Engineer: The target is a KEOPS complex subunit from Thermococci, or possibly one domain of it.

Target sequence: MEVKARVEIVWHYGDDAKARAIAEAIQVDNESMPEELKKSLNVQTRWVDGDVITKVKYSGEIDTLIKALDDIVFSVKIAEDSVEV

Starting antibody Fv, numbered sequentially along each chain: VH: EVQLVQSGAEVKKPGASVKVSCEASGYTFLRHTINWVRQATGQGPEWMGWMKPHTGWTGYAQKFQGRVTLTGDTSISTAYMELSSLRSEDTAVYYCARVLLYPGLSGVGPLDLWGRGTLVTVSS VL: DIVMTQSPSILSASVGDRVTITCRASQTVSTKLAWYQQKPAEAPKLLIYKASTLQSGVPSRFSGSGSGTEFTLTISSLQPDDFGIYYCQQYQGSSANFGQGTKVEIK

The predicted pose of the binder on its target:
Amino acid sequence: MEVKARVEIVWHYGDDAKARAIAEAIQVDNESMPEELKKSLNVQTRWVDGDVITKVKYSGEIDTLIKALDDIVFSVKIAEDSVEV
Amino acid sequence: EVQLVQSGAEVKKPGASVKVSCEASGYTFLRHTINWVRQATGQGPEWMGWMKPHTGWTGYAQKFQGRVTLTGDTSISTAYMELSSLRSEDTAVYYCARVLLYPGLSGVGPLDLWGRGTLVTVSS
Amino acid sequence: DIVMTQSPSILSASVGDRVTITCRASQTVSTKLAWYQQKPAEAPKLLIYKASTLQSGVPSRFSGSGSGTEFTLTISSLQPDDFGIYYCQQYQGSSANFGQGTKVEIK
């Protein structure tokens, strides 16, 4: 099934240093995205006032979108574990 | 100890399939992408593909697209590589390997932990 | 597909020599390059990643440099344990191709 989607995910941390560390880690990974995936998927993560905001634009197969969103959420979880200890 | 333990050597006839297992221990299986690499005698390693355990997401080298299937079973921390329609050219040692850093949306990266390899021999 | 070409194919050297191996990519791979050492009947061992970052537990006589399309692995003073085959690997984007290898052998 083909879809066009825009997704915005906001993580509320209430801590600018934590939000920045998480957003910068995720942004580096997304910039390394394979060129084939970049043709259908755009992901940008930033931080604002203790929040992490990820914006996703996608056009293509829905299964790829689902996997990408799961991977983005998983990447945030990994980044959280790194900054909490 | 941190390791990847692969299944034993296989002898197959042309046209058959082979499924190699790769069991992870000593680290969190879900947090690392697995790559598969093969190496024929006297040749360099040849990258085959990657699999992310937490989503089942995969990517394949173009050469193997349609013949290779990479899967995982998170309940037993095990990755699998299945190669179908075997030919004599597929005779090689097959390795599973862990990506050192979490690659984000990528499935490839530096491979810091390797299994010992599984010899697959395809002969008539 | 990105083609990785190593030079030389065979390098004869003595213990104590400074050894340099070159890896060239057909397209830019930025700094997404790893170096491996492989001994007979063993899996490859990661030495360097991100072009110049030394893997934990690897002796400091190993170093890497380069970016884009040209990369170098250097062994500052070759030791007996360093003889074997060395491979570069790019991991840019959707593939992770290896070079054909450089055999380092006793002169």

Analyst: All structures and binding effects here are computed estimates that no experiment has tested.

Engineer: After H:H54A and H:L105M in the heavy chain, how well is the antibody predicted to bind?

Analyst: Probably less well than before. H:H54 in CDR-H2 hydrogen-bonds to target D71 and touches F74, while H:L105 in CDR-H3 nestles among target residues including M33, A68 and I72. This candidate cannot be placed reliably, so its contacts are unknown. The starting design remains the parent, our best so far.

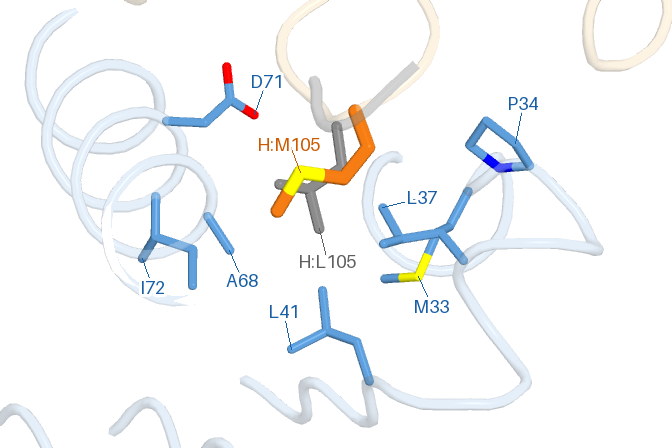
H:L105M near target M33, A68, D71 and I72, with the old side chain gray, the new one orange and target residues blue. Each close-up shows one of several predicted models, with close polar atoms joined by dashes; the text goes by what most predictions agree on, which may be fewer bonds.

Engineer: Do H:K52Q and H:Y102I weaken or strengthen the modeled grip?

Analyst: They weaken it. H:K52 in CDR-H2 forms a salt bridge with target D71. H:Y102 in CDR-H3 hydrogen-bonds to the same aspartate and lies against F74, S75 and I78. The candidate's placement is uncertain, but glutamine lacks the charge and isoleucine the hydroxyl and ring, so either could hurt.

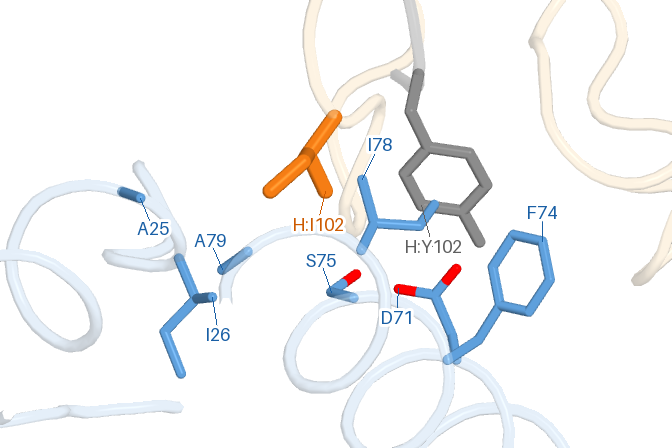
H:Y102I near target D71, F74, S75 and I78.

Engineer: Is predicted binding preserved, improved or reduced following H:L30M and H:K52E?

Analyst: Greatly reduced. H:L30 in CDR-H1 only grazes target F74, whereas H:K52E puts a negative charge where the lysine pairs with target D71. Repulsion is a plausible cause, though no dependable arrangement emerges to show it.

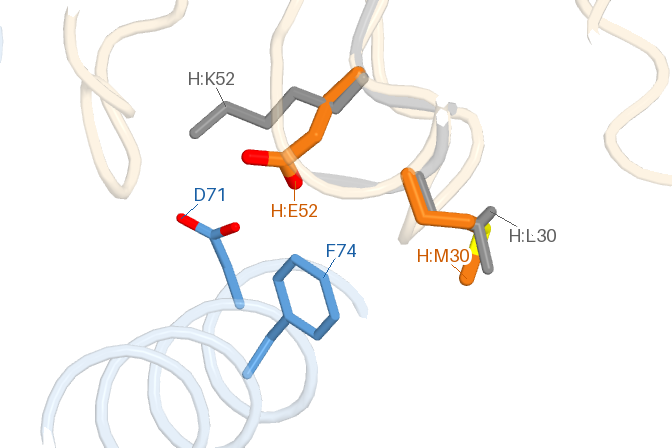
H:K52E and H:L30M overlaid on the parent's pose, with target D71 and F74.

Engineer: In the light chain, would L:K32Y with L:Q92F count as affinity-maturing?

Analyst: Yes, the pair is predicted to mature affinity. In CDR-L1, the lysine's hydrogen bond to target S32 gives way to tyrosine packing against that residue. Position L:92 in CDR-L3 has no consistent contact either way, but its neighbors gain hydrogen bonds: L:G93 backbone to backbone with target S32, and L:S94 to the backbone of target E35. The aromatic rings may help seat CDR-L3 against the target. This candidate becomes the parent.

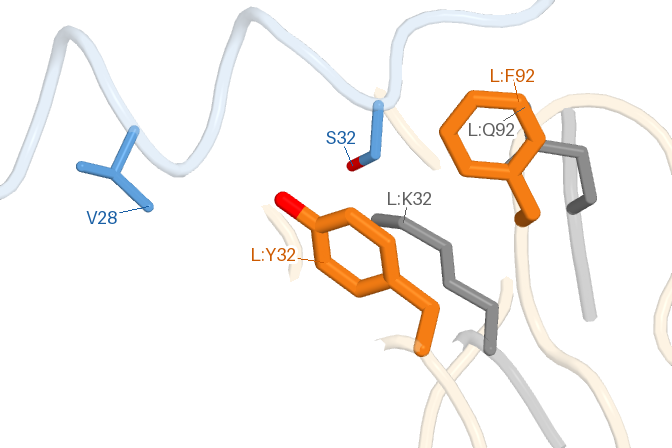
L:K32Y and L:Q92F with target V28 and S32.

Engineer: Do H:L101Y and H:G104A reduce the predicted affinity?

Analyst: No, it seems to increase. Both are in CDR-H3, where H:101 has no lasting target contact before or after. Like the glycine, H:A104 brushes target D71 and S75, but it skims I26 and V28 in place of D29. H:L105 also trades packing against target D71 for L41. A better hydrophobic fit or a stiffer loop could explain the gain, and both mutations carry forward.

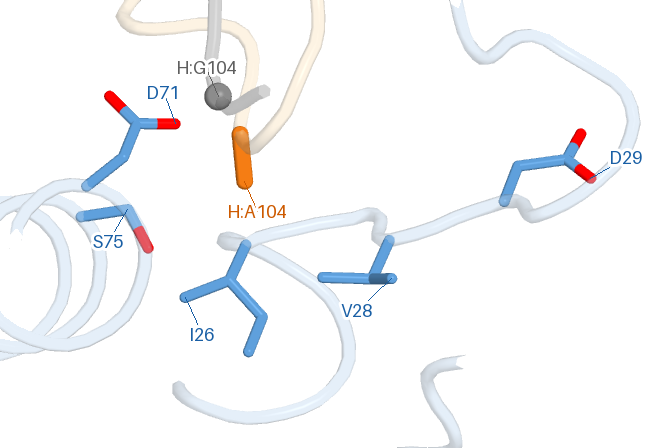
H:G104A near target I26, V28, D29, D71 and S75.

Engineer: After L:Y32H and L:S94Y, how does predicted binding compare?

Analyst: Probably weaker than before. In this parent L:Y32 hydrogen-bonds to target D29, while histidine finds no stable contact. L:Y94 extends the serine's contact with target P34 to M33 and L37, and H:T55 meets D70 and D71. However, H:W57 loses target L37 and H:L105 loses L41. The additions apparently don't cover the losses, so the parent stays.

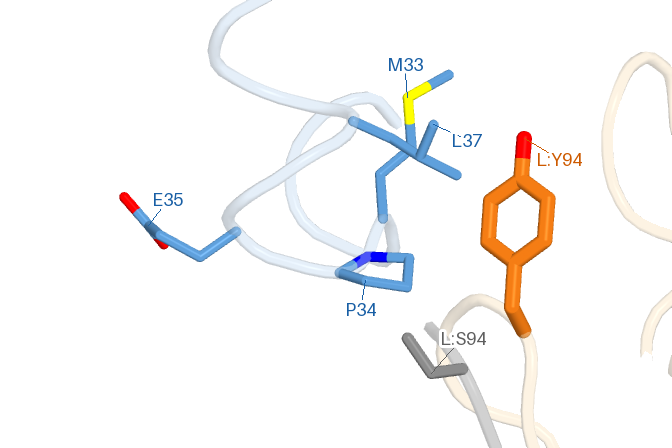
L:S94Y near target M33, P34, E35 and L37.

Engineer: Do H:T55S and H:Y101G loosen or tighten the modeled grip?

Analyst: They tighten it. Position H:55 in CDR-H2 just grazes target D70 as either threonine or serine, and H:101 still makes no regular contact, so the contacts don't explain the gain. This candidate is the new parent.

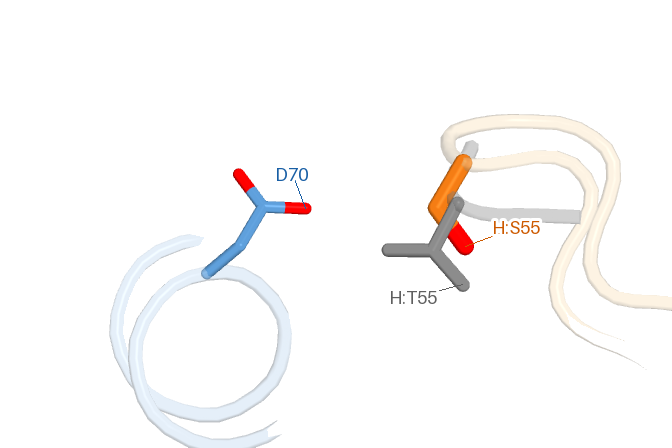
H:T55S beside target D70.

Engineer: What happens to predicted binding with H:L105M and L:G93K?

Analyst: It is sharply reduced. Methionine keeps the leucine's contacts with target V28, A68 and I72 and its backbone hydrogen bond to D71, but exchanges L41 for M33 and V43. L:K93 keeps its backbone bond to target S32 and adds a salt bridge with E35, yet sits near the like-charged K38. Meanwhile L:S94 loses its bond to target E35, and L:Y32 its packing against D29. Repulsion, a disturbed CDR-L3 or a poorer fit of methionine could each outweigh the salt bridge.

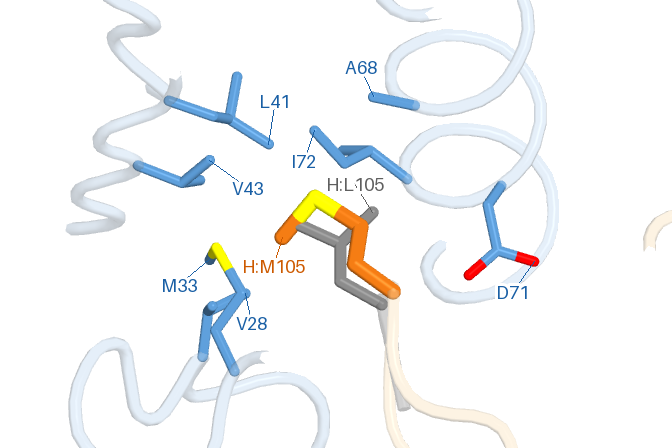
H:L105M among target V28, M33, L41, V43, A68 and I72.

Engineer: Would H:W57V with H:S106N mature affinity?

Analyst: No, predicted affinity stays about flat. H:W57 in CDR-H2 covers target L37, K67 and D71, while valine reaches only K67. In CDR-H3, H:S106 merely brushes target D71, whereas asparagine hydrogen-bonds to the S32 backbone and rests against P34. Either the changes offset each other or neither matters much. The parent is unchanged.

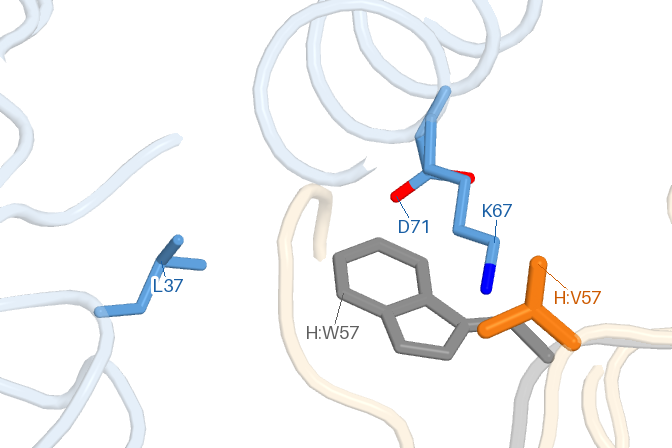
H:W57V near target L37, K67 and D71.

Engineer: Do H:L105R and L:Y32P lower the predicted affinity?

Analyst: Yes, it seems to fall steeply. Arginine gains a salt bridge with target D71 and hydrogen bonds to N30 and S75, but gives up V28, L41 and A68. Proline loses the tyrosine's hold on target D29 and S32. L:F92, which in the parent lies against target E31 and S32, loses both, and the L:G93 backbone bond goes too. Placing a charge in a largely hydrophobic pocket and unseating the light chain are both likely costs.

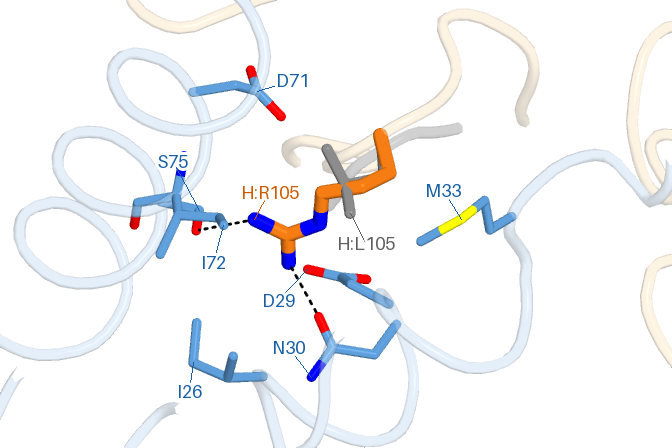
H:L105R near target N30, M33, D71, I72 and S75.

Engineer: With H:L30I and L:F92W, how well is the antibody expected to bind?

Analyst: Probably about as well as before. Isoleucine meets target F74 more fully than leucine does, and tryptophan covers target E31 and S32 as phenylalanine does. Position L:92 seems to accept either ring, but the parent stays.

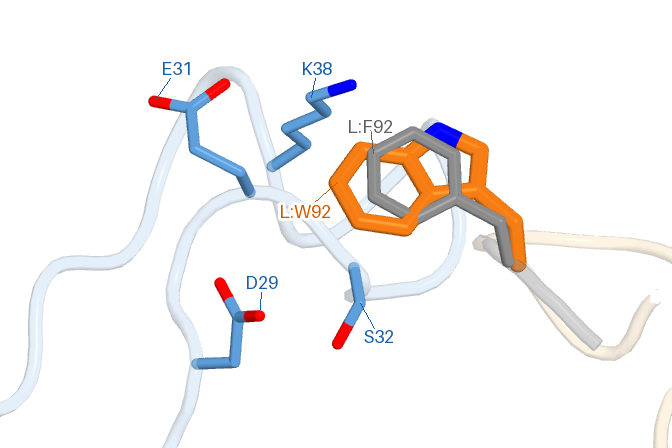
L:F92W near target D29, E31, S32 and K38.

Engineer: Do H:L105A and H:S106H weaken or strengthen the predicted grip?

Analyst: They weaken it greatly. Alanine retains target A68 and the backbone bond to D71, but cannot reach V28, L41 or I72. Histidine hydrogen-bonds to target S32 and lies along M33, P34 and L37, while H:W57 loses L37 and L:Y32 loses D29. An underfilled pocket is a likely cause, though the histidine may also crowd its neighbors.

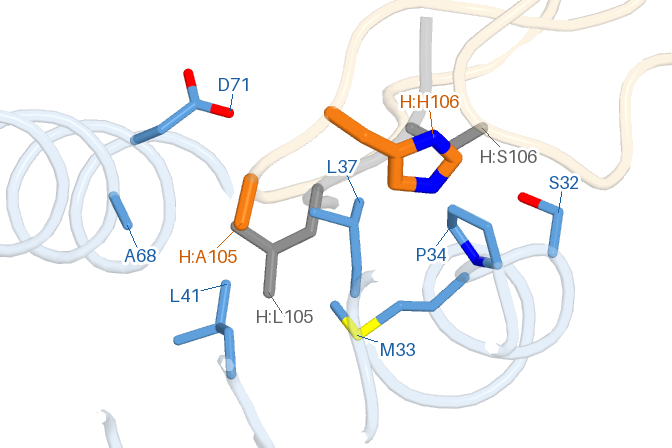
H:L105A and H:S106H near target S32, M33, P34, L37, L41 and A68.

Engineer: Is modeled binding preserved, improved or reduced following H:H54F and H:S106T?

Analyst: Essentially preserved. In this parent H:H54 hydrogen-bonds to target D70 and touches F74. Phenylalanine keeps only the F74 contact, which suggests the ring matters more than the bond. Threonine lightly touches target S32 and P34 instead of D71, and L:S94 gains contact with P34. Neither mutation is kept.

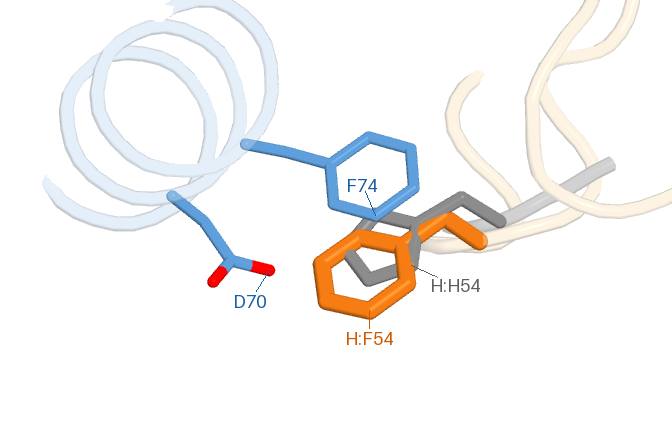
H:H54F near target D70 and F74.

Engineer: Would H:A104G with L:F92Q be affinity-maturing?

Analyst: No, predicted affinity erodes badly. Both mutations restore starting residues. Glycine gives up the alanine's light contact with target I26 and V28, glutamine no longer holds E31 and S32, and L:Y32 stops packing against D29. At least one of H:A104 and L:F92 appears important, but this pair can't say which.

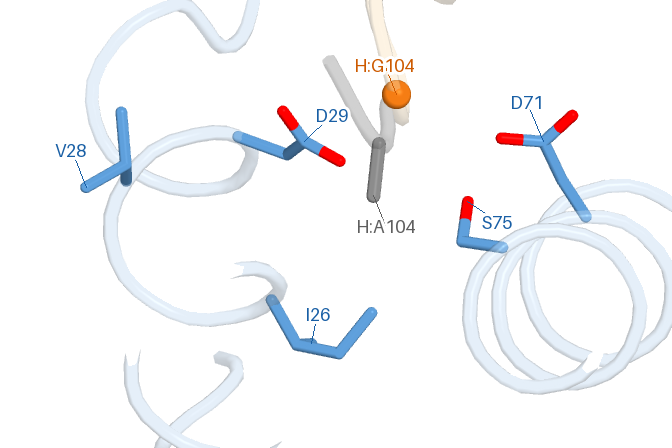
H:A104G near target I26, V28, D29, D71 and S75.

Engineer: Do H:W57R and H:S106Y reduce the computed affinity?

Analyst: Yes, it seems to drop substantially. Arginine keeps target K67 and forms a salt bridge with D71, while tyrosine takes over L37. The antibody shifts on the target: H:S55 gains a hydrogen bond to D71, but H:K52 loses its salt bridge, and H:L105 loses both A68 and its backbone bond to D71. Since the candidate with H:W57V holds steady, competition for D71 or bulk at H:106 is a likelier cause than losing tryptophan alone.

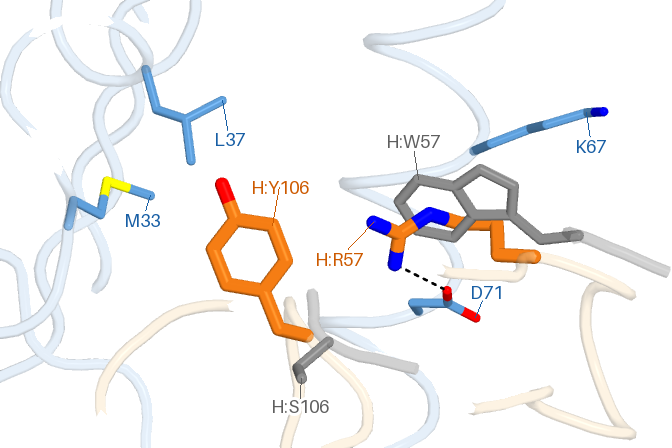
H:W57R and H:S106Y near target M33, L37, K67 and D71.

Engineer: After H:A104K and L:S94G, how good is the predicted binding?

Analyst: Probably much the same as before. Lysine runs along target I26, Q27 and S75 and hydrogen-bonds to the A25 backbone, so there is room beyond the alanine. Glycine loses the serine's bond to the target E35 backbone and only skims S32, M33 and P34. Gain and loss may cancel, and the parent stands.

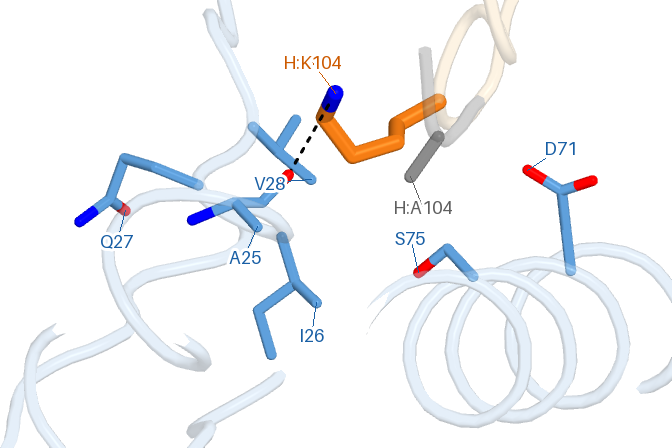
H:A104K near target A25, I26, Q27 and S75.

Engineer: Do H:L30F and L:Y32H loosen or tighten the modeled grip?

Analyst: They loosen it. Phenylalanine makes fuller contact with target F74, but histidine replaces the tyrosine's hold on D29 and S32 with a hydrogen bond to S32. L:F92 also loses target S32, and L:S94 its bond to E35. Both candidates with L:Y32H fare worse and lose the D29 bond, which suggests tyrosine's longer reach matters.

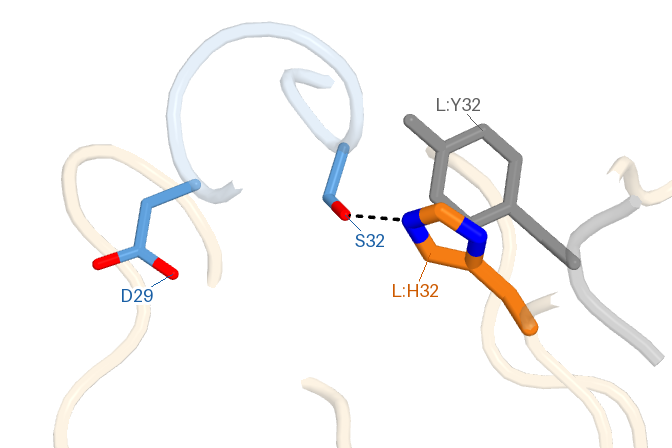
L:Y32H near target D29 and S32.

Engineer: Which design comes out best overall?

Analyst: The current parent, which differs from the start by H:T55S, H:L101G, H:G104A, L:K32Y and L:Q92F. It is predicted to bind far better, with a confidently modeled interface.

Final sequence: VH: EVQLVQSGAEVKKPGASVKVSCEASGYTFLRHTINWVRQATGQGPEWMGWMKPHSGWTGYAQKFQGRVTLTGDTSISTAYMELSSLRSEDTAVYYCARVLGYPALSGVGPLDLWGRGTLVTVSS VL: DIVMTQSPSILSASVGDRVTITCRASQTVSTYLAWYQQKPAEAPKLLIYKASTLQSGVPSRFSGSGSGTEFTLTISSLQPDDFGIYYCQQYFGSSANFGQGTKVEIK

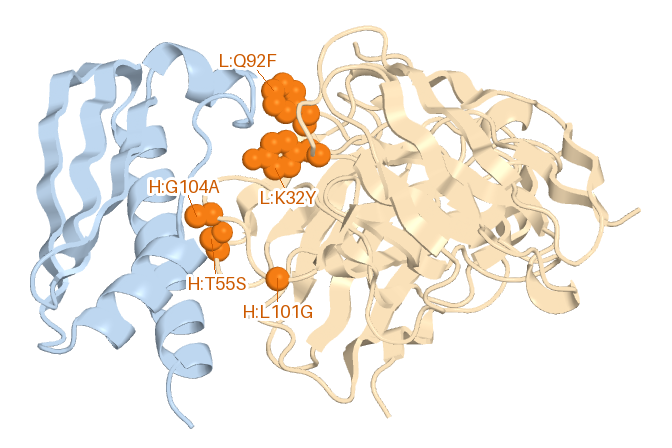
The final complex, with the target pale blue, the antibody pale orange and side chains that differ from the start as orange spheres.

Engineer: What does this target want from a binder?

Analyst: Mutations come in pairs, so single-position preferences are inferences. On the target's helix around D71, the predictions favor a positive H:K52 and the hydroxyl of H:Y102 to engage that aspartate, with rings at H:102 and H:54 against F74. H:R31, never varied, pairs with target D81 and touches I78.

They favor leucine at H:105 to fill the pocket of target V28, L41, A68 and I72, as every candidate replacing it fares worse. Beside it, H:104 seems to prefer a side chain that reaches target I26, and H:106 a small polar residue. Along the target's D29 to E35 stretch, they favor tyrosine at L:32, an aromatic at L:92, and glycine at L:93 making its backbone bond to S32.

The things to avoid appear to be losing the positive charge at H:52, shrinking or charging H:105, putting rings at H:106, and adding salt bridges at the expense of existing packing and backbone hydrogen bonds.